Q: How can a small protein grip a surface that mixes long, positively charged arginines with loops of nonpolar side chains and exposed backbone? The target is the iron-sulfur subunit of the cytochrome b6-f complex from Nitrospirota, or possibly one domain of it, and the binder is a 93-residue minibinder.

Target: MYECLSEEELPRRGVRRLDIEIDNKGRRAAVFIVAHADKCFALSPVCTHLGCLVTFSRHNNAFICPCHGGKYDVEGSVIGGPPPQSLTRLPMRVDNGKVYIGLKV

Starting binder: NPPDEDDEEYLARQDKLYPEIAPLTKELIAENIAIFRKLGPSKAAYKQVIAKFEDYARKAEALARKHGIDPADNQEVVYRVQIRRLRRVLREL

The predicted pose of the binder on its target:
């Protein structure tokens, strides 16, 4: 589990991209934190088609994979293109005012 | 840090940039599809796709600056993590 932000920094609505430091060598991993329908959760940015990283488009209200045009809704469900399954929900835990995310690095 | 979604001035600048960025994103996706269709998920394909992302990033950053937008503040032009991911995939092939 990796510390990524304080609980006060969680979005109240919308989608926030974070770059999390994963080791002491400066490697970072991206995650999306989503506040939707009174829930706050983490999504992996790894497209389920060929492993490219998705970006969030505010105008389309969707995650879009720039490798093959795959689209996912704000909950990570496939709504278009070739991806065979939803974006992975990442474990998210709050402990002592800090938010931690489970990453497989 | 990514911008707060409640920042009205930031959102207005993004809305101004969007019509110029959207065609570039569409072109990038079309080009990536063609590369993977021709070459499959090969080392050669990923090398070409990485180069396309690098070219797109430069163009998108130039457009953001043209509109007085710091490129670091525009999620659509921040593909540095994507390029690092693609380079990792390339190394593991």
């Amino acid at each position: 589990m990796y510390e990524c932000l304080s609980e006060e920094e969680l979005p109240r609505r919308g989608v926030r991209r974070l770059d999390i430091e994963i080791d002491n060598k400066g490697r970072r991993a991206a995650v999306f934190i989503v506040a939707h329908a009174d829930k706050c959760f983490a999504l992996s940015p790894v497209c389920t088609h060929l492993g490219c990283l998705v970006t969030f488009s505010r105008h389309n209200n969707a995650f879009i994979c720039p490798c093959h045009g795959g689209k996912y809704d704000v909950e990570g469900s496939v709504i278009g293109g070739p991806p065979p399954q939803s974006l992975t929900r990442l474990p998210m835990r709050v402990d002592n005012g800090k938010v931690y995310i489970g990453l497989k690095v | 840090n990514p911008p707060d979604e409640d920042d009205e001035e930031y959102l207005a600048r993004q809305d101004k940039l969007y019509p110029e960025i959207a065609p570039l994103t569409k072109e990038l996706i079309a080009e990536n599809i063609a590369i993977f269709r021709k070459l499959g998920p090969s080392k050669a394909a990923y090398k070409q796709v990485i180069a396309k992302f690098e070219d797109y990033a430069r163009k998108a950053e130039a457009l953001a600056r043209k509109h007085g937008i710091d490129p670091a503040d525009n999620q659509e032009v921040v593909y540095r993590v994507q390029i690092r991911r693609l380079r990792r995939v390339l190394r593991e092939l």

A: It has to balance charge, shape and hydrogen bonding. Every structure here is computed, and each verdict on binding reflects how a predicted interface is scored, with nothing measured. Each candidate is one edit to the working design, the best so far, and is compared with it.

Q: What does glutamine in place of Asn32 do in the binder's first helix?

A: Predicted affinity decreases sharply. Asn32 hydrogen-bonds to the backbone of target Pro66 and rests against Cys67, whereas the glutamine candidate cannot be placed reliably. One extra methylene may carry the amide past its partner.

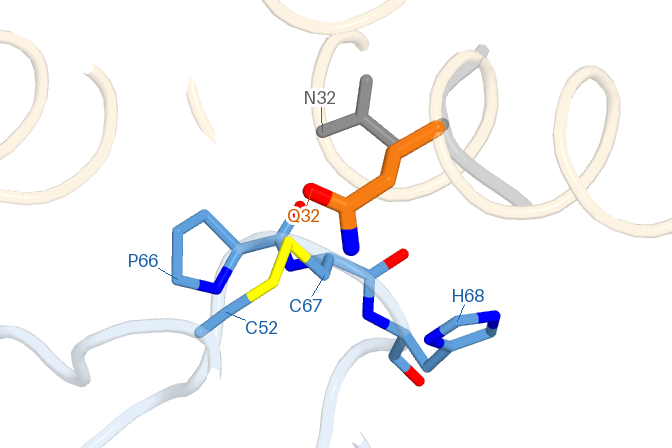
Glutamine (orange) in place of Asn32 (gray), overlaid on the earlier pose, with target Cys52, Pro66, Cys67 and His68 (blue). Throughout, dashed lines are the polar contacts of just the one model drawn; some don't hold up in repeat predictions, and the text doesn't count them.

Q: And threonine in place of Gln82, in the third helix?

A: This is expected to reduce affinity. Gln82 touches target Cys52 and Leu53 and hydrogen-bonds to the latter's backbone. Threonine is probably too short to do likewise, though its position is uncertain.

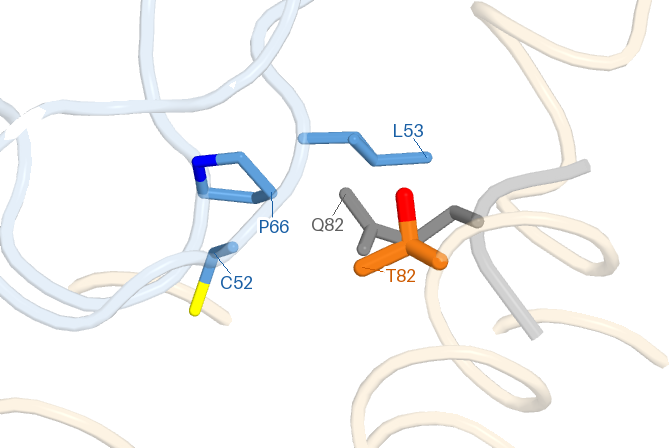
Threonine in place of Gln82, with target Cys52, Leu53 and Pro66.

Q: What about tyrosine in place of Arg85, in the same helix?

A: The modelled interface improves, and Tyr85 enters the working design. It keeps arginine's hydrogen bond to the backbone of target Gly51 and extends the packing from Leu53 to Gly51 and Cys52, suggesting that a flat ring suits this loop. Elsewhere, binder Gln75 and Glu76 gain hydrogen bonds to target backbone, while binder Val81 leaves target Leu53.

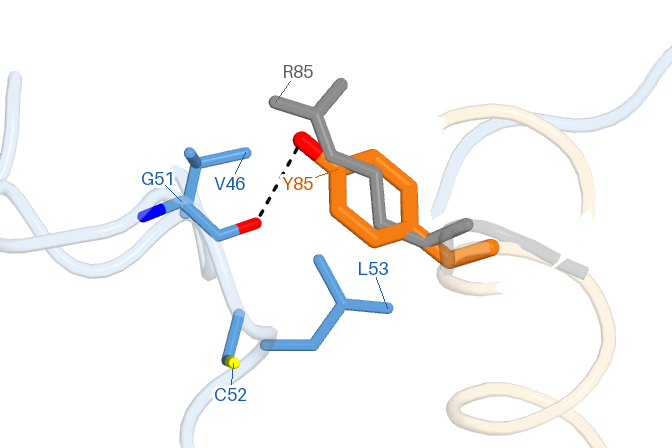
Tyrosine in place of Arg85, with target Val46, Gly51, Cys52 and Leu53.

Q: How does glutamine in place of Glu76, in a binder loop, fare?

A: It is far inferior by the score. Glu76 lies against target Ser57 and hydrogen-bonds to the backbone of Arg58; with glutamine, no dependable arrangement emerges. The two are similar in size, so the charge may be what matters.

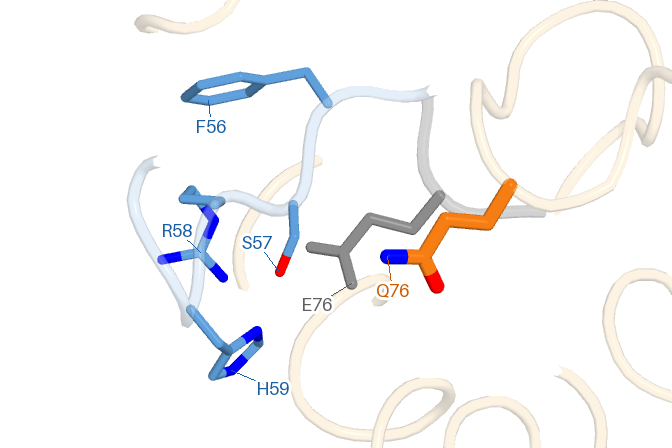
Glutamine in place of Glu76, with target Phe56, Ser57, Arg58 and His59.

Q: What happens with tryptophan in place of Gln82?

A: Predicted affinity is much lower. The new contacts are unclear, but a bulky indole seems unlikely to reproduce glutamine's hydrogen bond to the backbone of target Leu53. Taken with threonine, this points to a need for a slender polar side chain with enough reach.

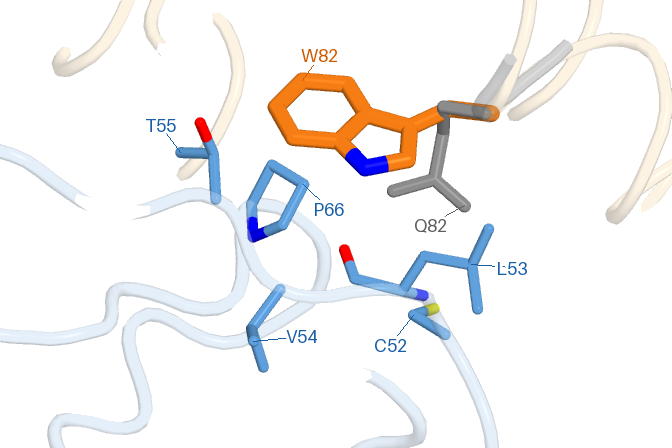
Tryptophan in place of Gln82, with target Cys52, Leu53, Val54, Thr55 and Pro66.

Q: And glutamate in place of Leu11, in the first helix?

A: The modelled interface deteriorates. Glutamate still lies along target Arg58, but it forms no salt bridge, and the hydrogen bond from Leu11's backbone to that arginine disappears. Binder Asp6 also loses its salt bridge to target Arg13. Placing opposite charges close together does not ensure that they pair.

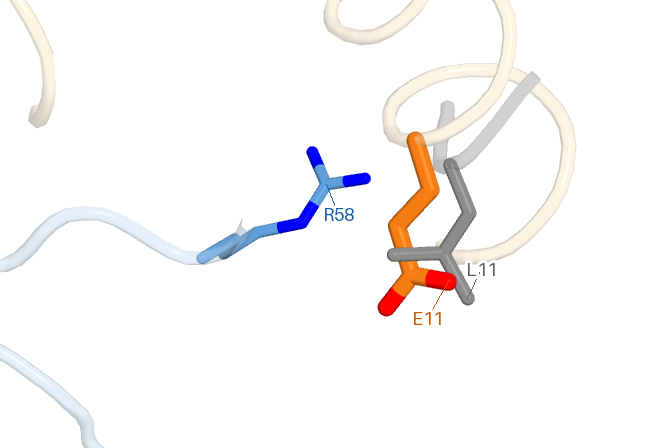
Glutamate in place of Leu11, with target Arg58.

Q: What comes of alanine in place of Glu76?

A: It is expected to reduce affinity greatly. A methyl group cannot supply glutamate's hydrogen bond to the backbone of target Arg58, which may be why the prediction fails to settle on a placement.

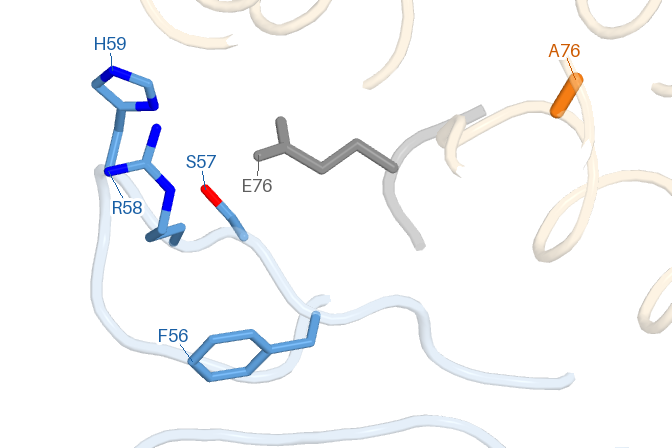
Alanine in place of Glu76, overlaid on the earlier pose, with target Phe56, Ser57, Arg58 and His59.

Q: Near the binder's amino terminus, what about lysine in place of Pro2?

A: Predicted affinity decreases steeply. Pro2 sits against target Arg16 in the working design, while lysine's contacts are unresolved. Repulsion from the arginine and a looser binder loop are both plausible causes.

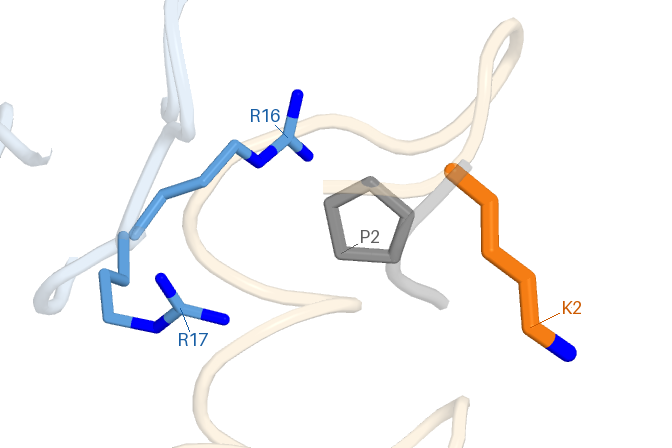
Lysine in place of Pro2, overlaid on the earlier pose, with target Arg16 and Arg17.

Q: And asparagine in place of Phe53, in the second helix?

A: The modelled interface deteriorates badly, leaving the binding geometry in doubt. Phe53 covers target Pro66 and Cys67, and a small polar amide is probably a poor substitute for that broad nonpolar face.

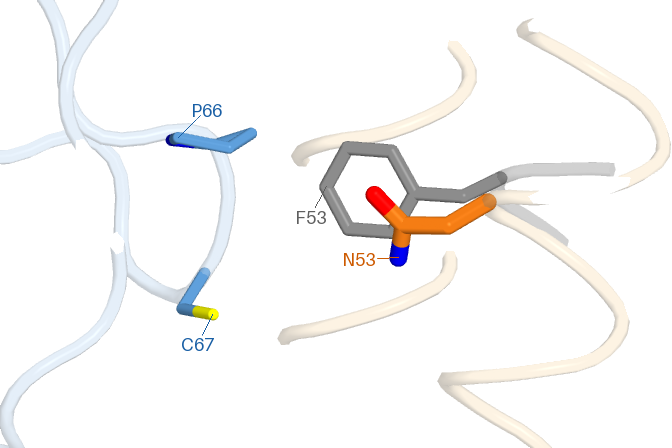
Asparagine in place of Phe53, with target Pro66 and Cys67.

Q: What does tyrosine in place of Asn32 do?

A: That candidate is far inferior by the score and has no trustworthy orientation. Like glutamine, tyrosine is larger than asparagine, so the hydrogen bond to the backbone of target Pro66 may require a short amide.

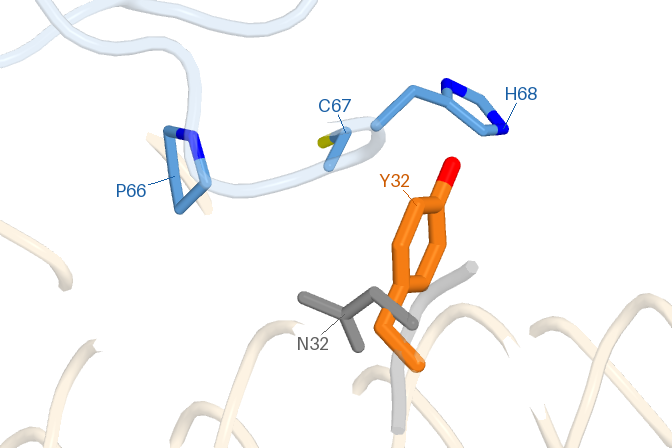
Tyrosine in place of Asn32, with target Pro66, Cys67 and His68.

Q: How about methionine in place of Tyr79, in the third helix?

A: Predicted affinity is lower. Tyr79 has no consistent target contact in the working design, and methionine only grazes target Thr55. Binder Tyr85 loses touch with target Cys52, but the contacts at position 79 itself do not explain the result.

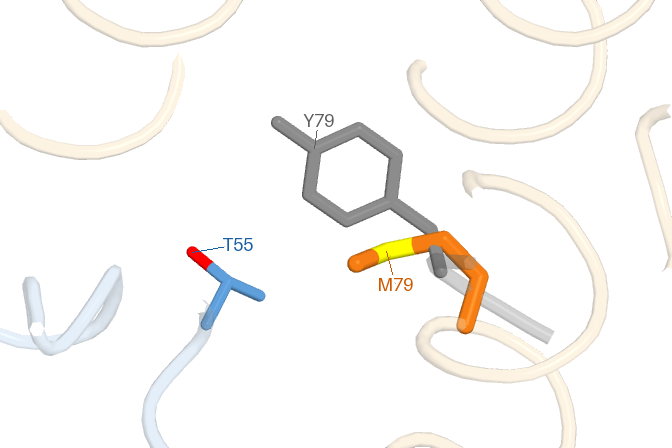
Methionine in place of Tyr79, with target Thr55.

Q: And valine in place of Leu11?

A: Predicted affinity is essentially unchanged, so leucine stays. The shorter valine only brushes target Arg58, without leucine's backbone hydrogen bond. Binder Glu5 picks up contacts with target Arg13 and Arg58, which may compensate.

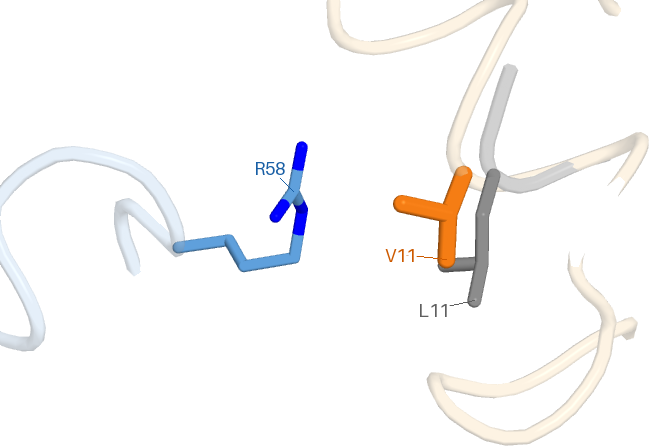
Valine in place of Leu11, with target Arg58.

Q: What follows from glutamate in place of Tyr85?

A: It is expected to reduce affinity. Glutamate's placement is uncertain, but it lacks the ring that spreads across target Gly51, Cys52 and Leu53. Unlike tyrosine and arginine, it also cannot donate a side-chain hydrogen bond, which the Gly51 backbone may need.

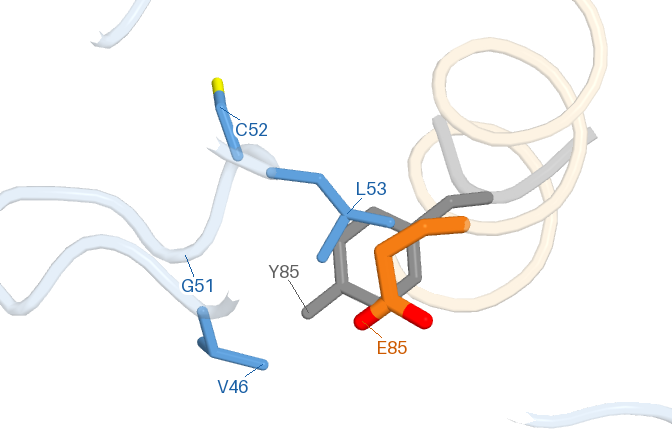
Glutamate in place of Tyr85, with target Val46, Gly51, Cys52 and Leu53.

Q: What about tyrosine in place of Pro41, in the loop after the first helix?

A: It is inferior by the score. Pro41 makes no lasting contact in the working design, whereas tyrosine reaches target Leu50 and His68 and hydrogen-bonds to the histidine. These added contacts leave the decline unexplained, though proline's rigidity may help shape the loop.

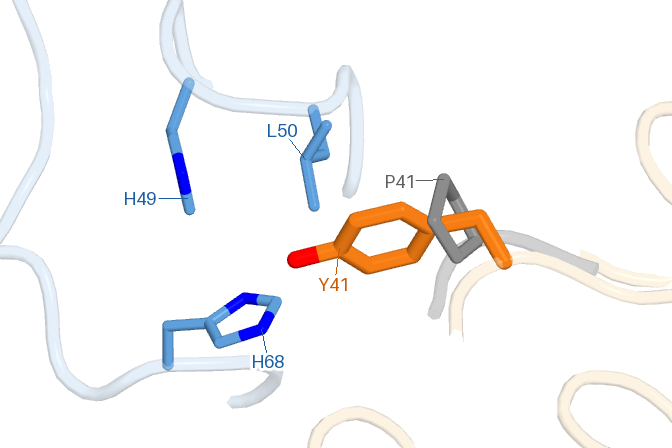
Tyrosine in place of Pro41, with target His49, Leu50 and His68.

Q: And leucine in place of Glu76?

A: Predicted affinity is far lower, and the complex is poorly defined. Leucine offers bulk but no side-chain hydrogen bond for the backbone of target Arg58. Glutamine, alanine and leucine all remove the carboxylate, making that the likely common cause.

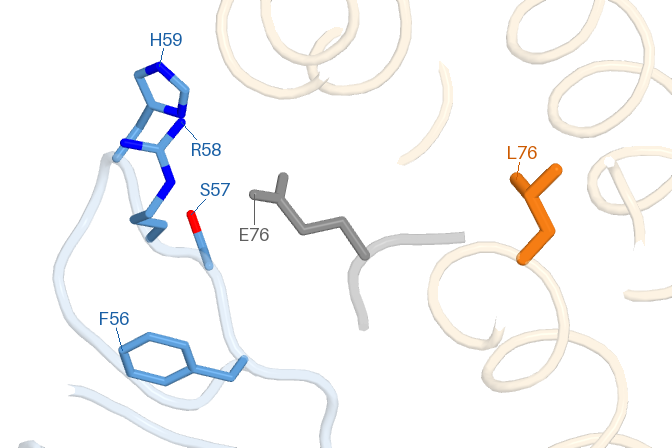
Leucine in place of Glu76, overlaid on the earlier pose, with target Phe56, Ser57, Arg58 and His59.

Q: How does glutamate in place of Gln14, in the first helix, fare?

A: Predicted affinity increases, and Glu14 is carried forward. Glutamine hardly reaches target Arg58 and His59, while glutamate forms a salt bridge with the arginine and rests against the histidine. The added charge appears well positioned. Binder Glu76 also shifts its hydrogen bond from the backbone of target Arg58 to target Ser57.

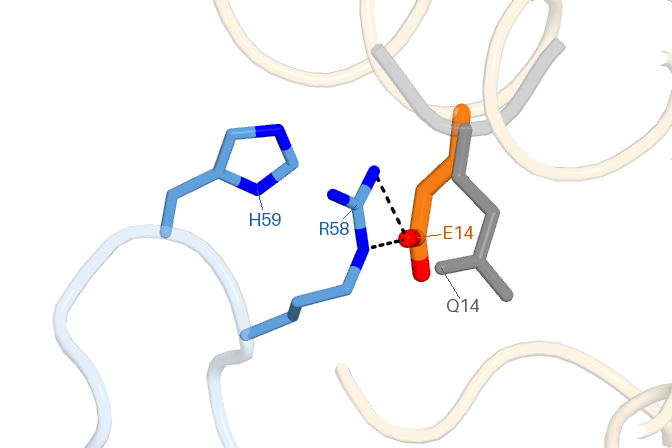
Glutamate in place of Gln14, with target Arg58 and His59.

Q: What happens with asparagine in place of Glu14?

A: The modelled interface deteriorates markedly. Shorter and neutral, asparagine loses the salt bridge and only skims target Arg58 and His59. Binder Glu5 and Asp6 also lose polar contacts with target Arg12, which may add to the cost.

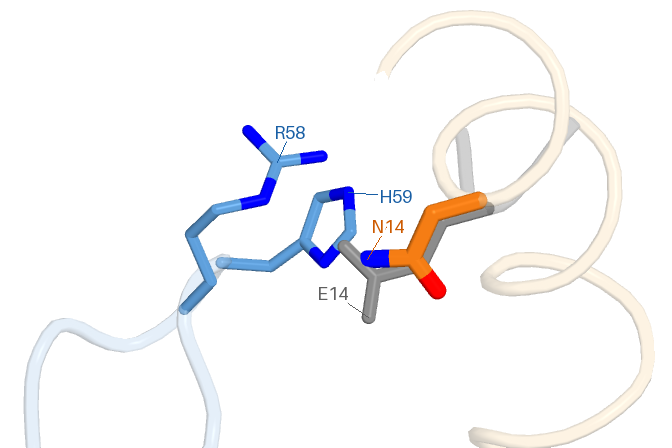
Asparagine in place of Glu14, with target Arg58 and His59.

Q: And aspartate in place of Val78, just before the third helix?

A: This is expected to enhance affinity, and Asp78 joins the working design. Valine simply leans on Arg17, in a target strand, whereas aspartate forms a salt bridge with it, the likely source of the gain. Nearby, binder Gln75 moves its hydrogen bond from the backbone of target Val15 to that of Phe56, and binder Ala72 loses its bond to Arg17.

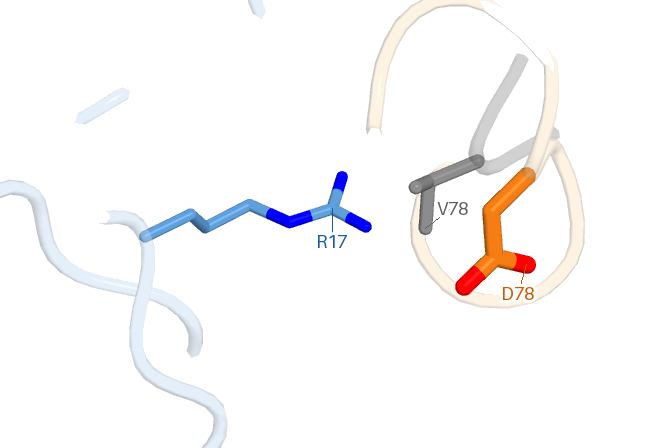
Aspartate in place of Val78, with target Arg17.

Q: Which candidate ranks highest overall?

A: The one combining Glu14, Asp78 and Tyr85. Its predicted affinity is far higher than the starting binder's, and its interface is modelled with confidence.

Final binder: NPPDEDDEEYLAREDKLYPEIAPLTKELIAENIAIFRKLGPSKAAYKQVIAKFEDYARKAEALARKHGIDPADNQEVDYRVQIRYLRRVLREL

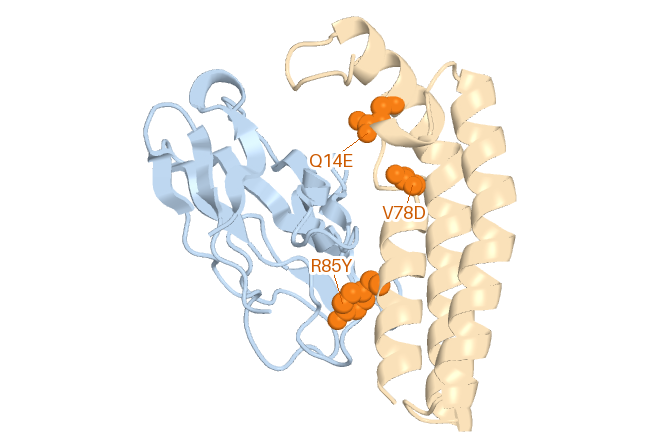
The final complex, with the target pale blue, the binder pale orange, and the changed side chains Glu14, Asp78 and Tyr85 as orange spheres.

Q: What does this target want from a binder?

A: The predictions favor carboxylates positioned to pair with its arginines: binder Glu14 and Asp15 with target Arg58, Asp78 with target Arg17, and Asp6 with target Arg12 and Arg13. They also strongly favor keeping binder Glu76 beside target Ser57.

On the less polar loops, they favor rings accompanied by amides that bond to target backbone. Binder Tyr85 and Gln82 serve the target's Gly51 to Leu53 stretch, while binder Phe53 and Asn32 serve its Pro66 and Cys67.

They disfavor resizing those amides, replacing those rings with smaller polar groups, neutralizing Glu14 or Glu76, and putting lysine at binder position 2. Nor do they reward every added acid or contact: leucine or valine is preferred to glutamate at binder position 11, and proline to tyrosine at position 41.